Student: The target is a type II toxin-antitoxin system RelE/ParE family toxin from Nannocystis.

Target sequence: MHKLFFTLEARADLRGARSWCRTAYPNEYPRFCQIFADAFEEIAESPLRWAPWRAPDYRRRLLPPYPYAIVYHLAADHVLIDAILHQRQDPTRRFPP

Starting nanobody: QVQLQESGGGLVAAGGSLRLSCAASGNIFGISLYGWYRQAPGKERELVASINRRGSTNYADSVKGRFTISRDNAKNTVYLAMASLKPEDTAVYYCAALFGKFRGAWIVNEDLYPYWGQGTQVTVSS

This is the structural model for those sequences.
């Protein structure tokens, strides 16, 4: 099990997604939190399980049915969550091909 | 659907001890992780300790060896025993709860916790 940390940008991404869900779908908010939390734990347990996505070492995990992806990379002693991207967002600025 | 109520805060001299309690009520069967967070004036809220359903714990480096998180499932209560208190431990302490599978207790991001208590003030005088 790796320790897992968030970049400042990923924390902002998650806060935005959380705030939107809490406001628009308050009855789904606890499940939203649960699904993301379980996804992060799975990444920390098996960080190489999801495929490489962008250089140098970014990986991407999709979260159906939600329109989000978790972008992360494995450092030597921890996992760093780099972004929570909505499917409509253009990733190129933050993660050049 | 889940209510959390903290108690046990107060004023204590440096080197002293306190024990915080967090009583949980409502639809608590889905809770897999409890966390204690704290927020000092002008600072961001930070994780202090967490405990999962199986009793696995995680601590912030700043409190390791001084603080102990524990739970009493019969009373649906989570505790934070704080020893060797320092002025920098002065903060409002919040209990938080999270649903999930958690086999570890490493989640530090407060934005994943849907349920929070009102907080209890701990003040450590020099």
């Amino acid at each position: 099990m790796h320790k897992l940390f968030f970049t400042l940008e990923a924390r902002a991404d998650l806060r935005g997604a959380r705030s939107w869900c809490r406001t628009a779908y308050p009855n789904e908010y606890p499940r939203f939190c649960q699904i993301f939390a379980d996804a992060f734990e799975e990444i920390a347990e098996s960080p190489l399980r999801w495929a490489p996505w962008r250089a140098p070492d970014y990986r991407r995990r999709l979260l159906p049915p939600y329109p989000y992806a978790i972008v992360y990379h494995l450092a030597a002693d921890h996992v760093l969550i780099d972004a929570i991207l909505h499917q409509r967002q253009d990733p190129t600025r933050r993660f050049p091909p | 659907q889940v209510q959390l109520q903290e108690s046990g805060g107060g004023l204590v001299a440096a080197g002293g001890s306190l024990r915080l309690s967090c009583a949980a009520s409502g639809n608590i069967f889905g809770i897999s992780l409890y966390g204690w967070y704290r927020q000092a004036p002008g600072k961001e809220r930070e994780l202090v300790a967490s405990i999962n359903r199986r009793g696995s714990t995680n601590y912030a480096d700043s409190v390791k060896g001084r603080f102990t998180i524990s739970r009493d499932n019969a009373k649906n209560t989570v505790y934070l025993a704080m020893a060797s208190l320092k002025p920098e431990d002065t903060a409002v302490y919040y209990c938080a709860a999270l649903f999930g599978k958690f086999r570890g207790a490493w989640i530090v991001n407060e934005d994943l916790y849907p349920y929070w208590g009102q907080g209890t003030q701990v003040t450590v005088s020099s």

Tutor: Every structure and every effect on binding here is a computed prediction, not a measurement.

Student: Numbering sequentially along each chain, does the binder's p.Gly104Ser variant bind more tightly than the starting design?

Tutor: No, about as tightly, by prediction. Gly104, in the CDR3 loop, makes a backbone hydrogen bond to the target's Glu41. Serine keeps it and adds one from its side chain, with no apparent benefit. The starting design remains the current lead.

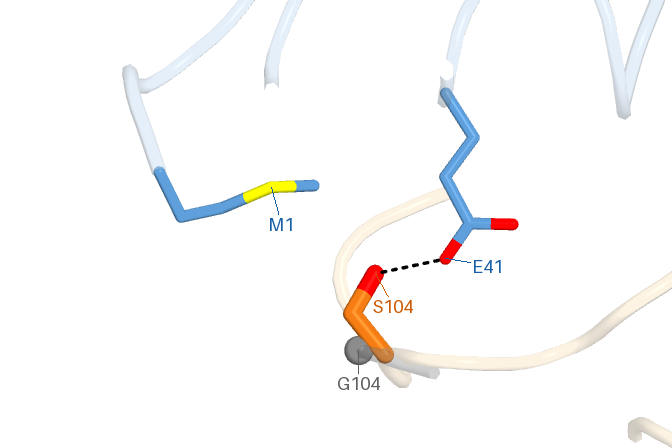
The binder's p.Gly104Ser near Met1 and Glu41, with the old side chain gray, the new one orange and target residues blue. Each close-up shows one of several predicted models, with close polar atoms joined by dashes; only those that persist from model to model count as bonds in the text.

Student: How would you classify binding with p.Asp111Val and p.Leu112Gln, also in CDR3?

Tutor: Decreased, in the prediction. Asp111 forms salt bridges with the target's Arg15 and Arg18, which valine trades for contact with Phe6, Arg11 and Leu14. Leu112 rests against the target's Leu14, Ala37 and Phe40, whereas glutamine lies against Phe6, and the binder shifts. Losing either the charge or the hydrophobic fit could be responsible.

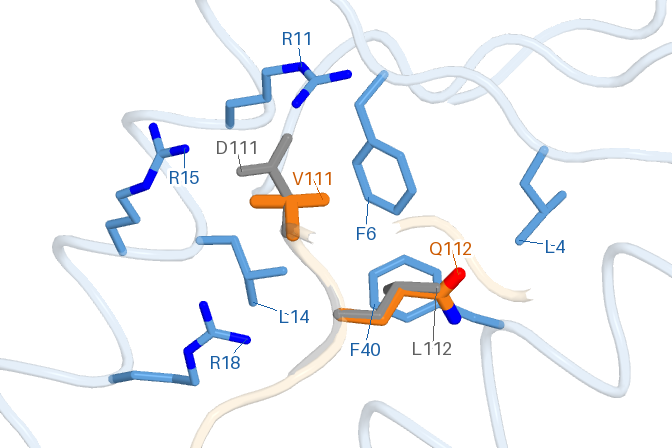
p.Asp111Val and p.Leu112Gln, with the old binder laid onto the new pose, near target Phe6, Leu14, Arg15, Arg18 and Phe40.

Student: How do p.Phe99Glu and p.Phe102Val rate for affinity?

Tutor: Positive, most likely. Phe99 leans on the target's Gln34, while glutamate only grazes it and Pro30. Val102 keeps the contact with target Ala37 but loses a backbone hydrogen bond to Glu41. Meanwhile, the binder's Trp106 gains contact with target Phe6 and a hydrogen bond to Glu41. That may explain the gain, though neither substitution can be credited alone. Both enter the current lead.

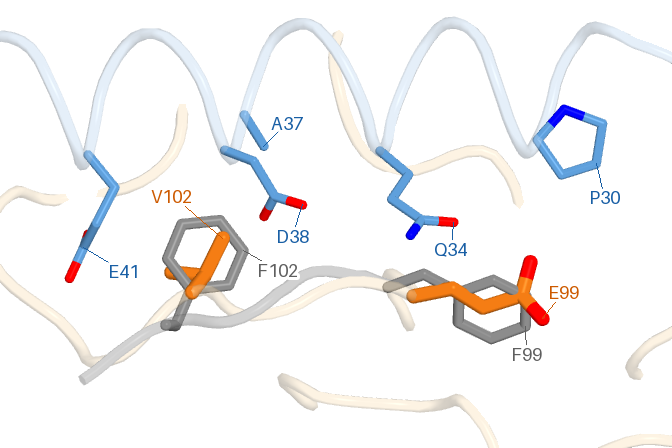
p.Phe102Val and p.Phe99Glu beside target Pro30, Gln34, Ala37, Asp38 and Glu41.

Student: Does p.Lys101Ser bind more tightly than the current lead?

Tutor: No, less tightly, as modelled. Lys101 lies against the target's Asp38 and bonds to it through the backbone. Serine adds a side-chain hydrogen bond there but removes a positive charge from an acidic neighborhood, and the binder's Trp106 loses its new contacts. Either loss might outweigh the added bond.

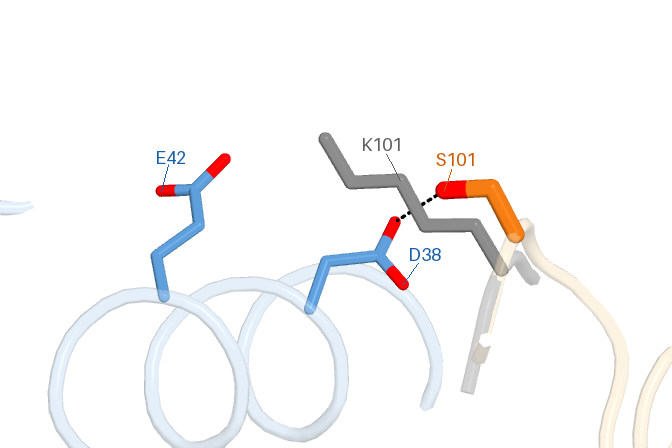
p.Lys101Ser beside target Asp38 and Glu42.

Student: How would you classify p.Lys101Asn with p.Asn109Arg?

Tutor: Predicted binding is decreased. Asn101 retains only the backbone bond to target Asp38. Asn109 just brushes the target's Arg11 and Leu14; arginine presses against Phe6 and Arg11 but brings its positive charge close to Arg11 and Arg15. Repulsion is plausible, although the missing lysine could also account for the drop.

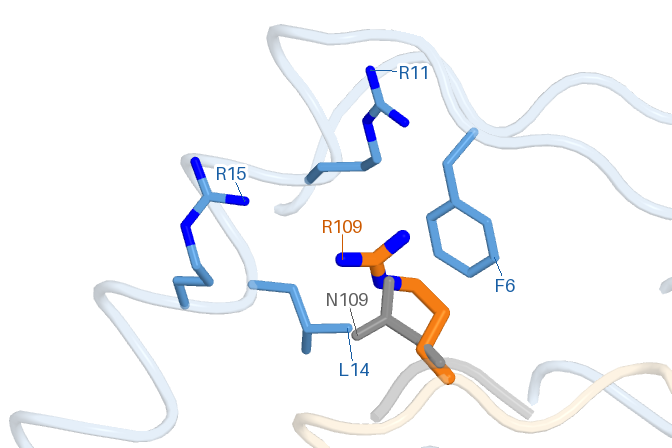
p.Asn109Arg among target Phe6, Arg11, Leu14 and Arg15.

Student: How does p.Asp111Ser rate?

Tutor: Strongly negative, most likely. In the current lead, Asp111 sits against the target's Arg15 and Arg18, forming a salt bridge with Arg15. Serine touches Leu14 and makes a backbone bond to Arg18, but cannot pair charges. The binder's Trp106 also loses contacts. This lone substitution suggests that the basic patch needs an acidic partner.

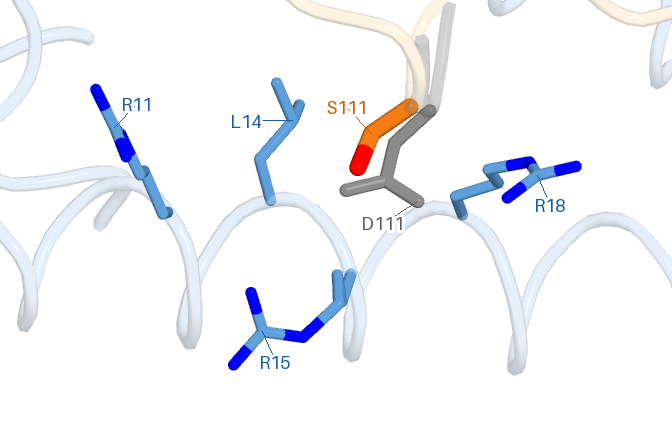
p.Asp111Ser near target Arg11, Leu14, Arg15 and Arg18.

Student: Does p.Glu99Asn bind more tightly than the current lead?

Tutor: No, it is predicted to bind less tightly. Both side chains merely skim the target's Gln34, so direct contacts explain little. The binder's Val102 loses touch with target Ala37, and Trp106 with Phe6, hinting at an indirect effect on the loop.

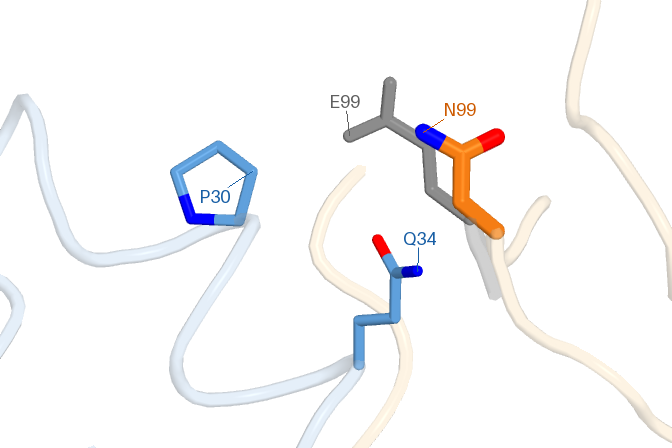
p.Glu99Asn near target Pro30 and Gln34.

Student: How would you classify p.Asn109Pro?

Tutor: Greatly increased, by prediction. Where asparagine hardly reaches the target, proline nestles against its Phe6, Arg11 and Leu14. The binder's Lys101 also gains contact with target Glu42, and Asp111 with Leu14. The nonpolar ring probably suits this patch, and its restricted backbone may steady the loop. Pro109 joins the current lead.

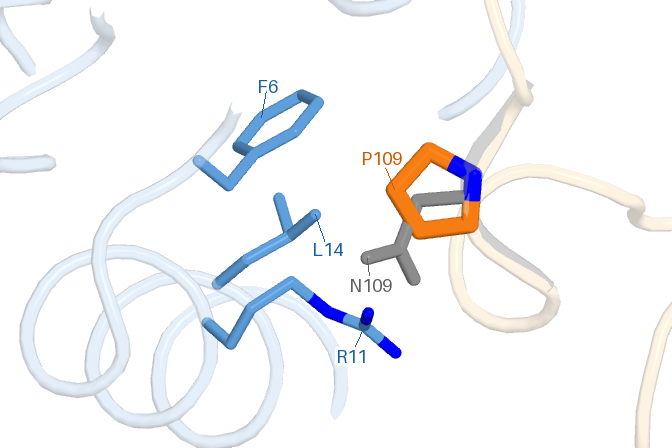
p.Asn109Pro against target Phe6, Arg11 and Leu14.

Student: How do p.Trp106Val and p.Asp111Trp rate?

Tutor: Very negative, most likely. Trp106 covers the target's Leu4, Phe6, Phe40 and Glu41, hydrogen bonding to the last; valine reaches only Met1 and Glu41. Trp111 lies along the target's Arg11, Leu14 and Arg18 but forfeits the salt bridge that aspartate now makes with Arg18. Either loss could be costly.

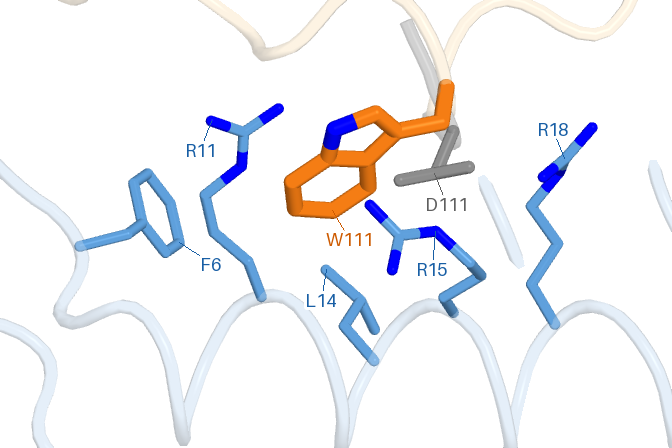
p.Asp111Trp near target Phe6, Arg11, Leu14, Arg15 and Arg18.

Student: Does the variant with p.Gly100Asn and p.Tyr113Asp bind more tightly than the current lead?

Tutor: No, far less tightly, as modelled. Gly100 only grazes the target's Gln34 and Asp38, and Tyr113 its Tyr29 and Cys33. The variant cannot be placed reliably, so there are no new contacts to interpret. Lightly touching residues may still shape the loop.

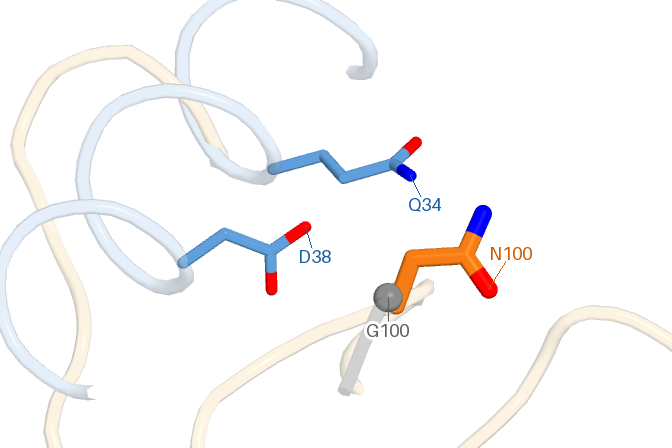
p.Gly100Asn, with the variant laid onto the earlier design's pose, near target Gln34 and Asp38.

Student: How would you classify p.Pro109Val with p.Tyr113Met?

Tutor: Predicted binding is sharply decreased. Val109 keeps proline's contact with target Phe6 but not with Arg11 or Leu14. Met113, like tyrosine, scarcely meets target Tyr29. Being nonpolar may not be enough at 109, though the methionine could share the blame.

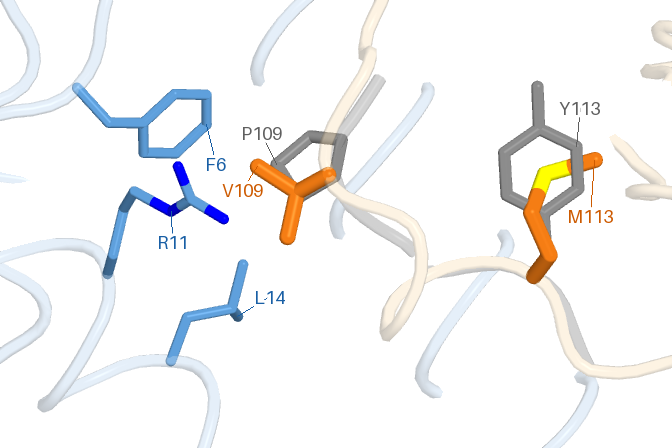
p.Pro109Val and p.Tyr113Met, with target Phe6, Arg11 and Leu14 drawn.

Student: How do p.Asp111Arg and p.Tyr113Asn rate?

Tutor: Strongly negative, most likely, and the binder's placement becomes uncertain. Arginine puts a positive charge where aspartate pairs with the target's Arg18, so repulsion is a reasonable guess. Asparagine also removes the aromatic ring near target Tyr29 and Cys33, and the two effects cannot be separated.

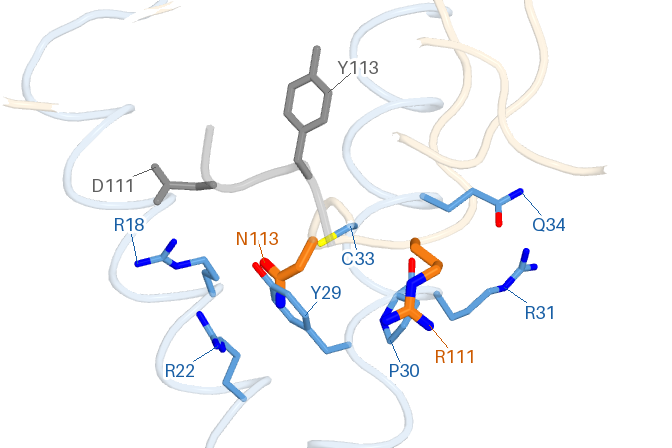
p.Asp111Arg and p.Tyr113Asn, with the variant laid onto the earlier design's pose, near target Arg18, Arg22, Tyr29 and Cys33.

Student: Does the variant with p.Gly100Ala and p.Pro114Tyr bind more tightly than the current lead?

Tutor: No, the prediction is much weaker binding, with no dependable arrangement. Pro114 fits against the target's Tyr29, Pro30 and Cys33, where tyrosine may be too bulky. Alanine also adds a methyl group near target Gln34 and Asp38, and either change could upset the loop.

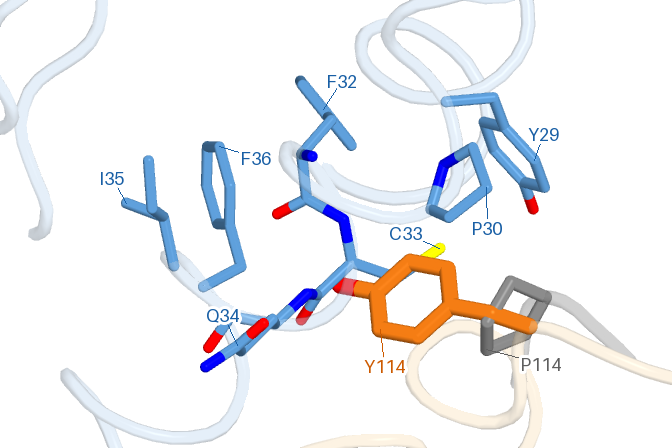
p.Pro114Tyr, with the variant laid onto the earlier design's pose, near target Tyr29, Pro30, Cys33 and Gln34.

Student: How would you classify p.Leu112Lys?

Tutor: Greatly decreased, by prediction. Leu112 sits among the target's Leu14, Phe36, Ala37 and Phe40, all nonpolar. The lysine variant has no trustworthy bound position, probably because burying a charge in that hydrophobic site is expensive.

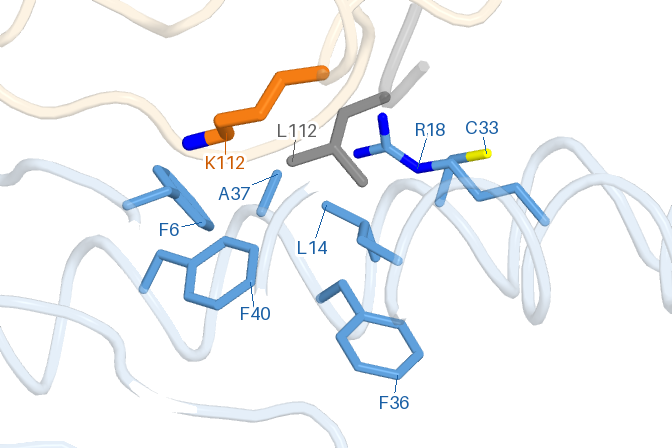
p.Leu112Lys with target Leu14, Phe36, Ala37 and Phe40.

Student: How do p.Arg103Tyr and p.Asp111Trp rate?

Tutor: Very negative, most likely. Arg103 forms salt bridges with the target's Glu41 and Glu45; tyrosine keeps only the backbone bond to Glu41. Trp111 touches target Leu14 and Arg18 without the salt bridge. Charge pairing disappears at both the acidic and the basic patch, and each loss may contribute.

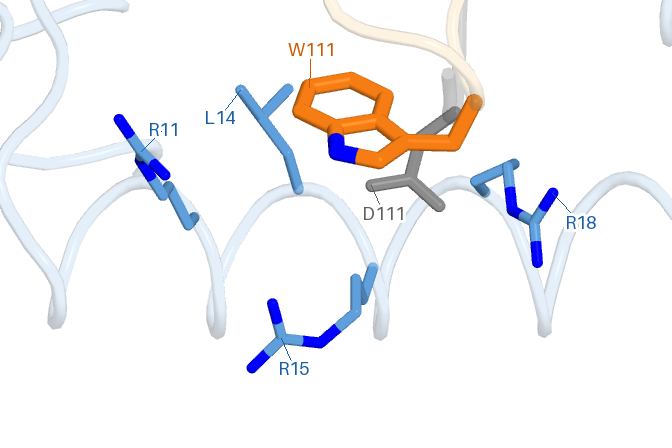
p.Asp111Trp beside target Arg11, Leu14, Arg15 and Arg18.

Student: Does p.Pro114Trp bind more tightly than the current lead?

Tutor: No, far less tightly, as modelled, and where it would sit is unclear. Proline's compact ring meets the target's Tyr29, Pro30 and Cys33. A large aromatic, as with tyrosine earlier, may crowd that spot or remove a backbone constraint the loop needs.

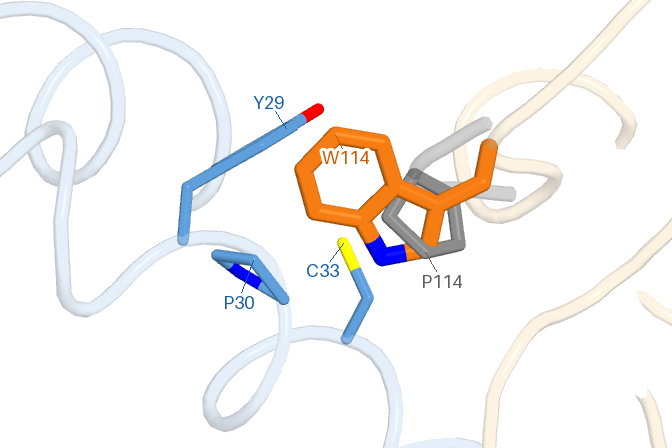
p.Pro114Trp near target Tyr29, Pro30 and Cys33.

Student: How would you classify p.Gly100Asn alone?

Tutor: Predicted binding is sharply decreased, again without a reliable placement. This substitution is therefore enough to produce a drop like the one in its round with p.Tyr113Asp. Glycine's faint contacts with target Gln34 and Asp38 do not explain it; perhaps the loop needs its flexibility or has no room for a side chain.

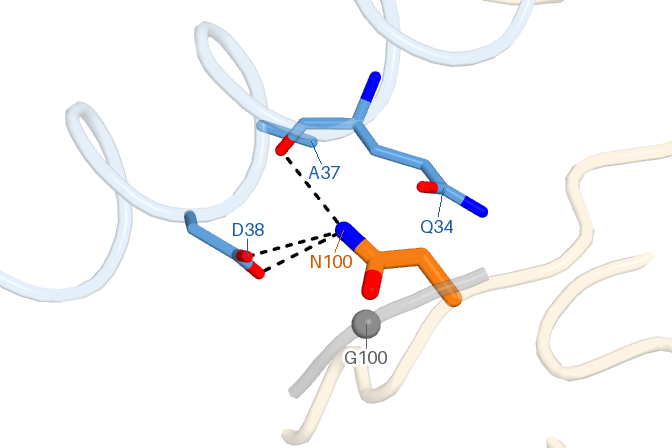
p.Gly100Asn near target Gln34, Ala37 and Asp38.

Student: How does p.Trp106Val rate alone?

Tutor: Strongly negative, most likely. Valine only brushes the target's Met1, Glu41 and Ala44, giving up tryptophan's spread over Leu4, Phe6 and Phe40 and its hydrogen bond to Glu41. The binder's Arg103 also loses its salt bridge to Glu41. The broad ring, with its NH donor, seems to serve this site in a way a small hydrophobic group cannot.

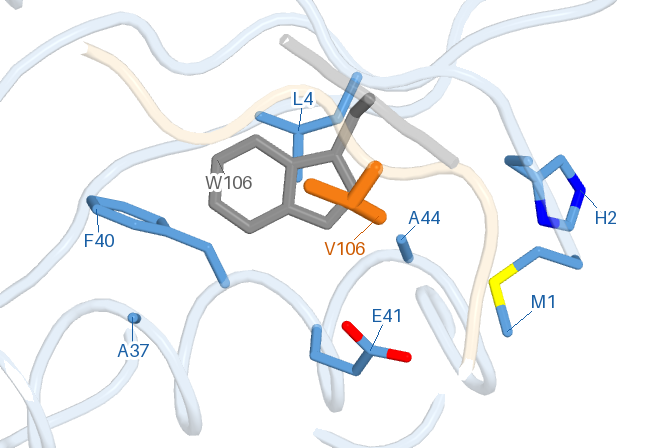
p.Trp106Val near target Met1, Leu4, Phe40, Glu41 and Ala44.

Student: Which design is best overall?

Tutor: The one carrying p.Phe99Glu, p.Phe102Val and p.Asn109Pro. It is predicted to bind far better than the starting design, with a confidently modelled interface.

Final nanobody: QVQLQESGGGLVAAGGSLRLSCAASGNIFGISLYGWYRQAPGKERELVASINRRGSTNYADSVKGRFTISRDNAKNTVYLAMASLKPEDTAVYYCAALEGKVRGAWIVPEDLYPYWGQGTQVTVSS

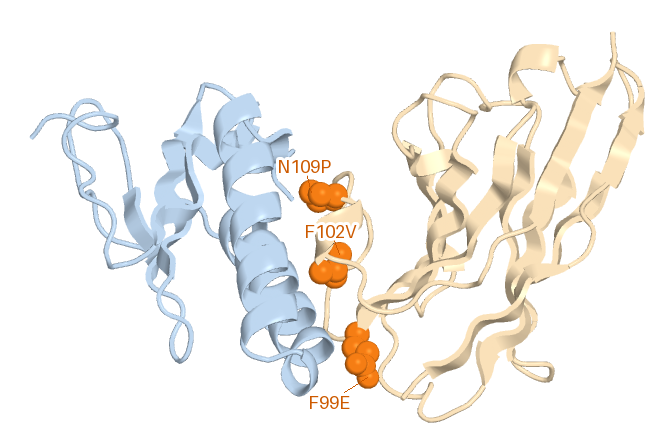
The whole final complex, with the target pale blue, the binder pale orange and side chains that differ from the start as orange spheres.

Student: So what does this target want from a binder?

Tutor: The predictions favor a CDR3 loop that covers a hydrophobic surface and matches the charges on either side. The binder's Trp106 supplies a broad aromatic for target Leu4, Phe6 and Phe40, and Leu112 a nonpolar side chain for Leu14, Phe36, Ala37 and Phe40. Compact prolines suit 109, against target Phe6, Arg11 and Leu14, and 114, against Tyr29, Pro30 and Cys33.

For charge, they favor aspartate at 111, facing target Arg15 and Arg18, and the positive Lys101 and Arg103, facing the acidic stretch from Asp38 to Glu45. The evidence for Arg103 comes from contacts and a paired substitution only. Gly100 is best kept, as are Glu99 and Val102, which arrive together.

They disfavor shrinking 106, putting a charge at 112, adding aromatic bulk at 114, and trading the charge at 101 or 111 for an extra hydrogen bond.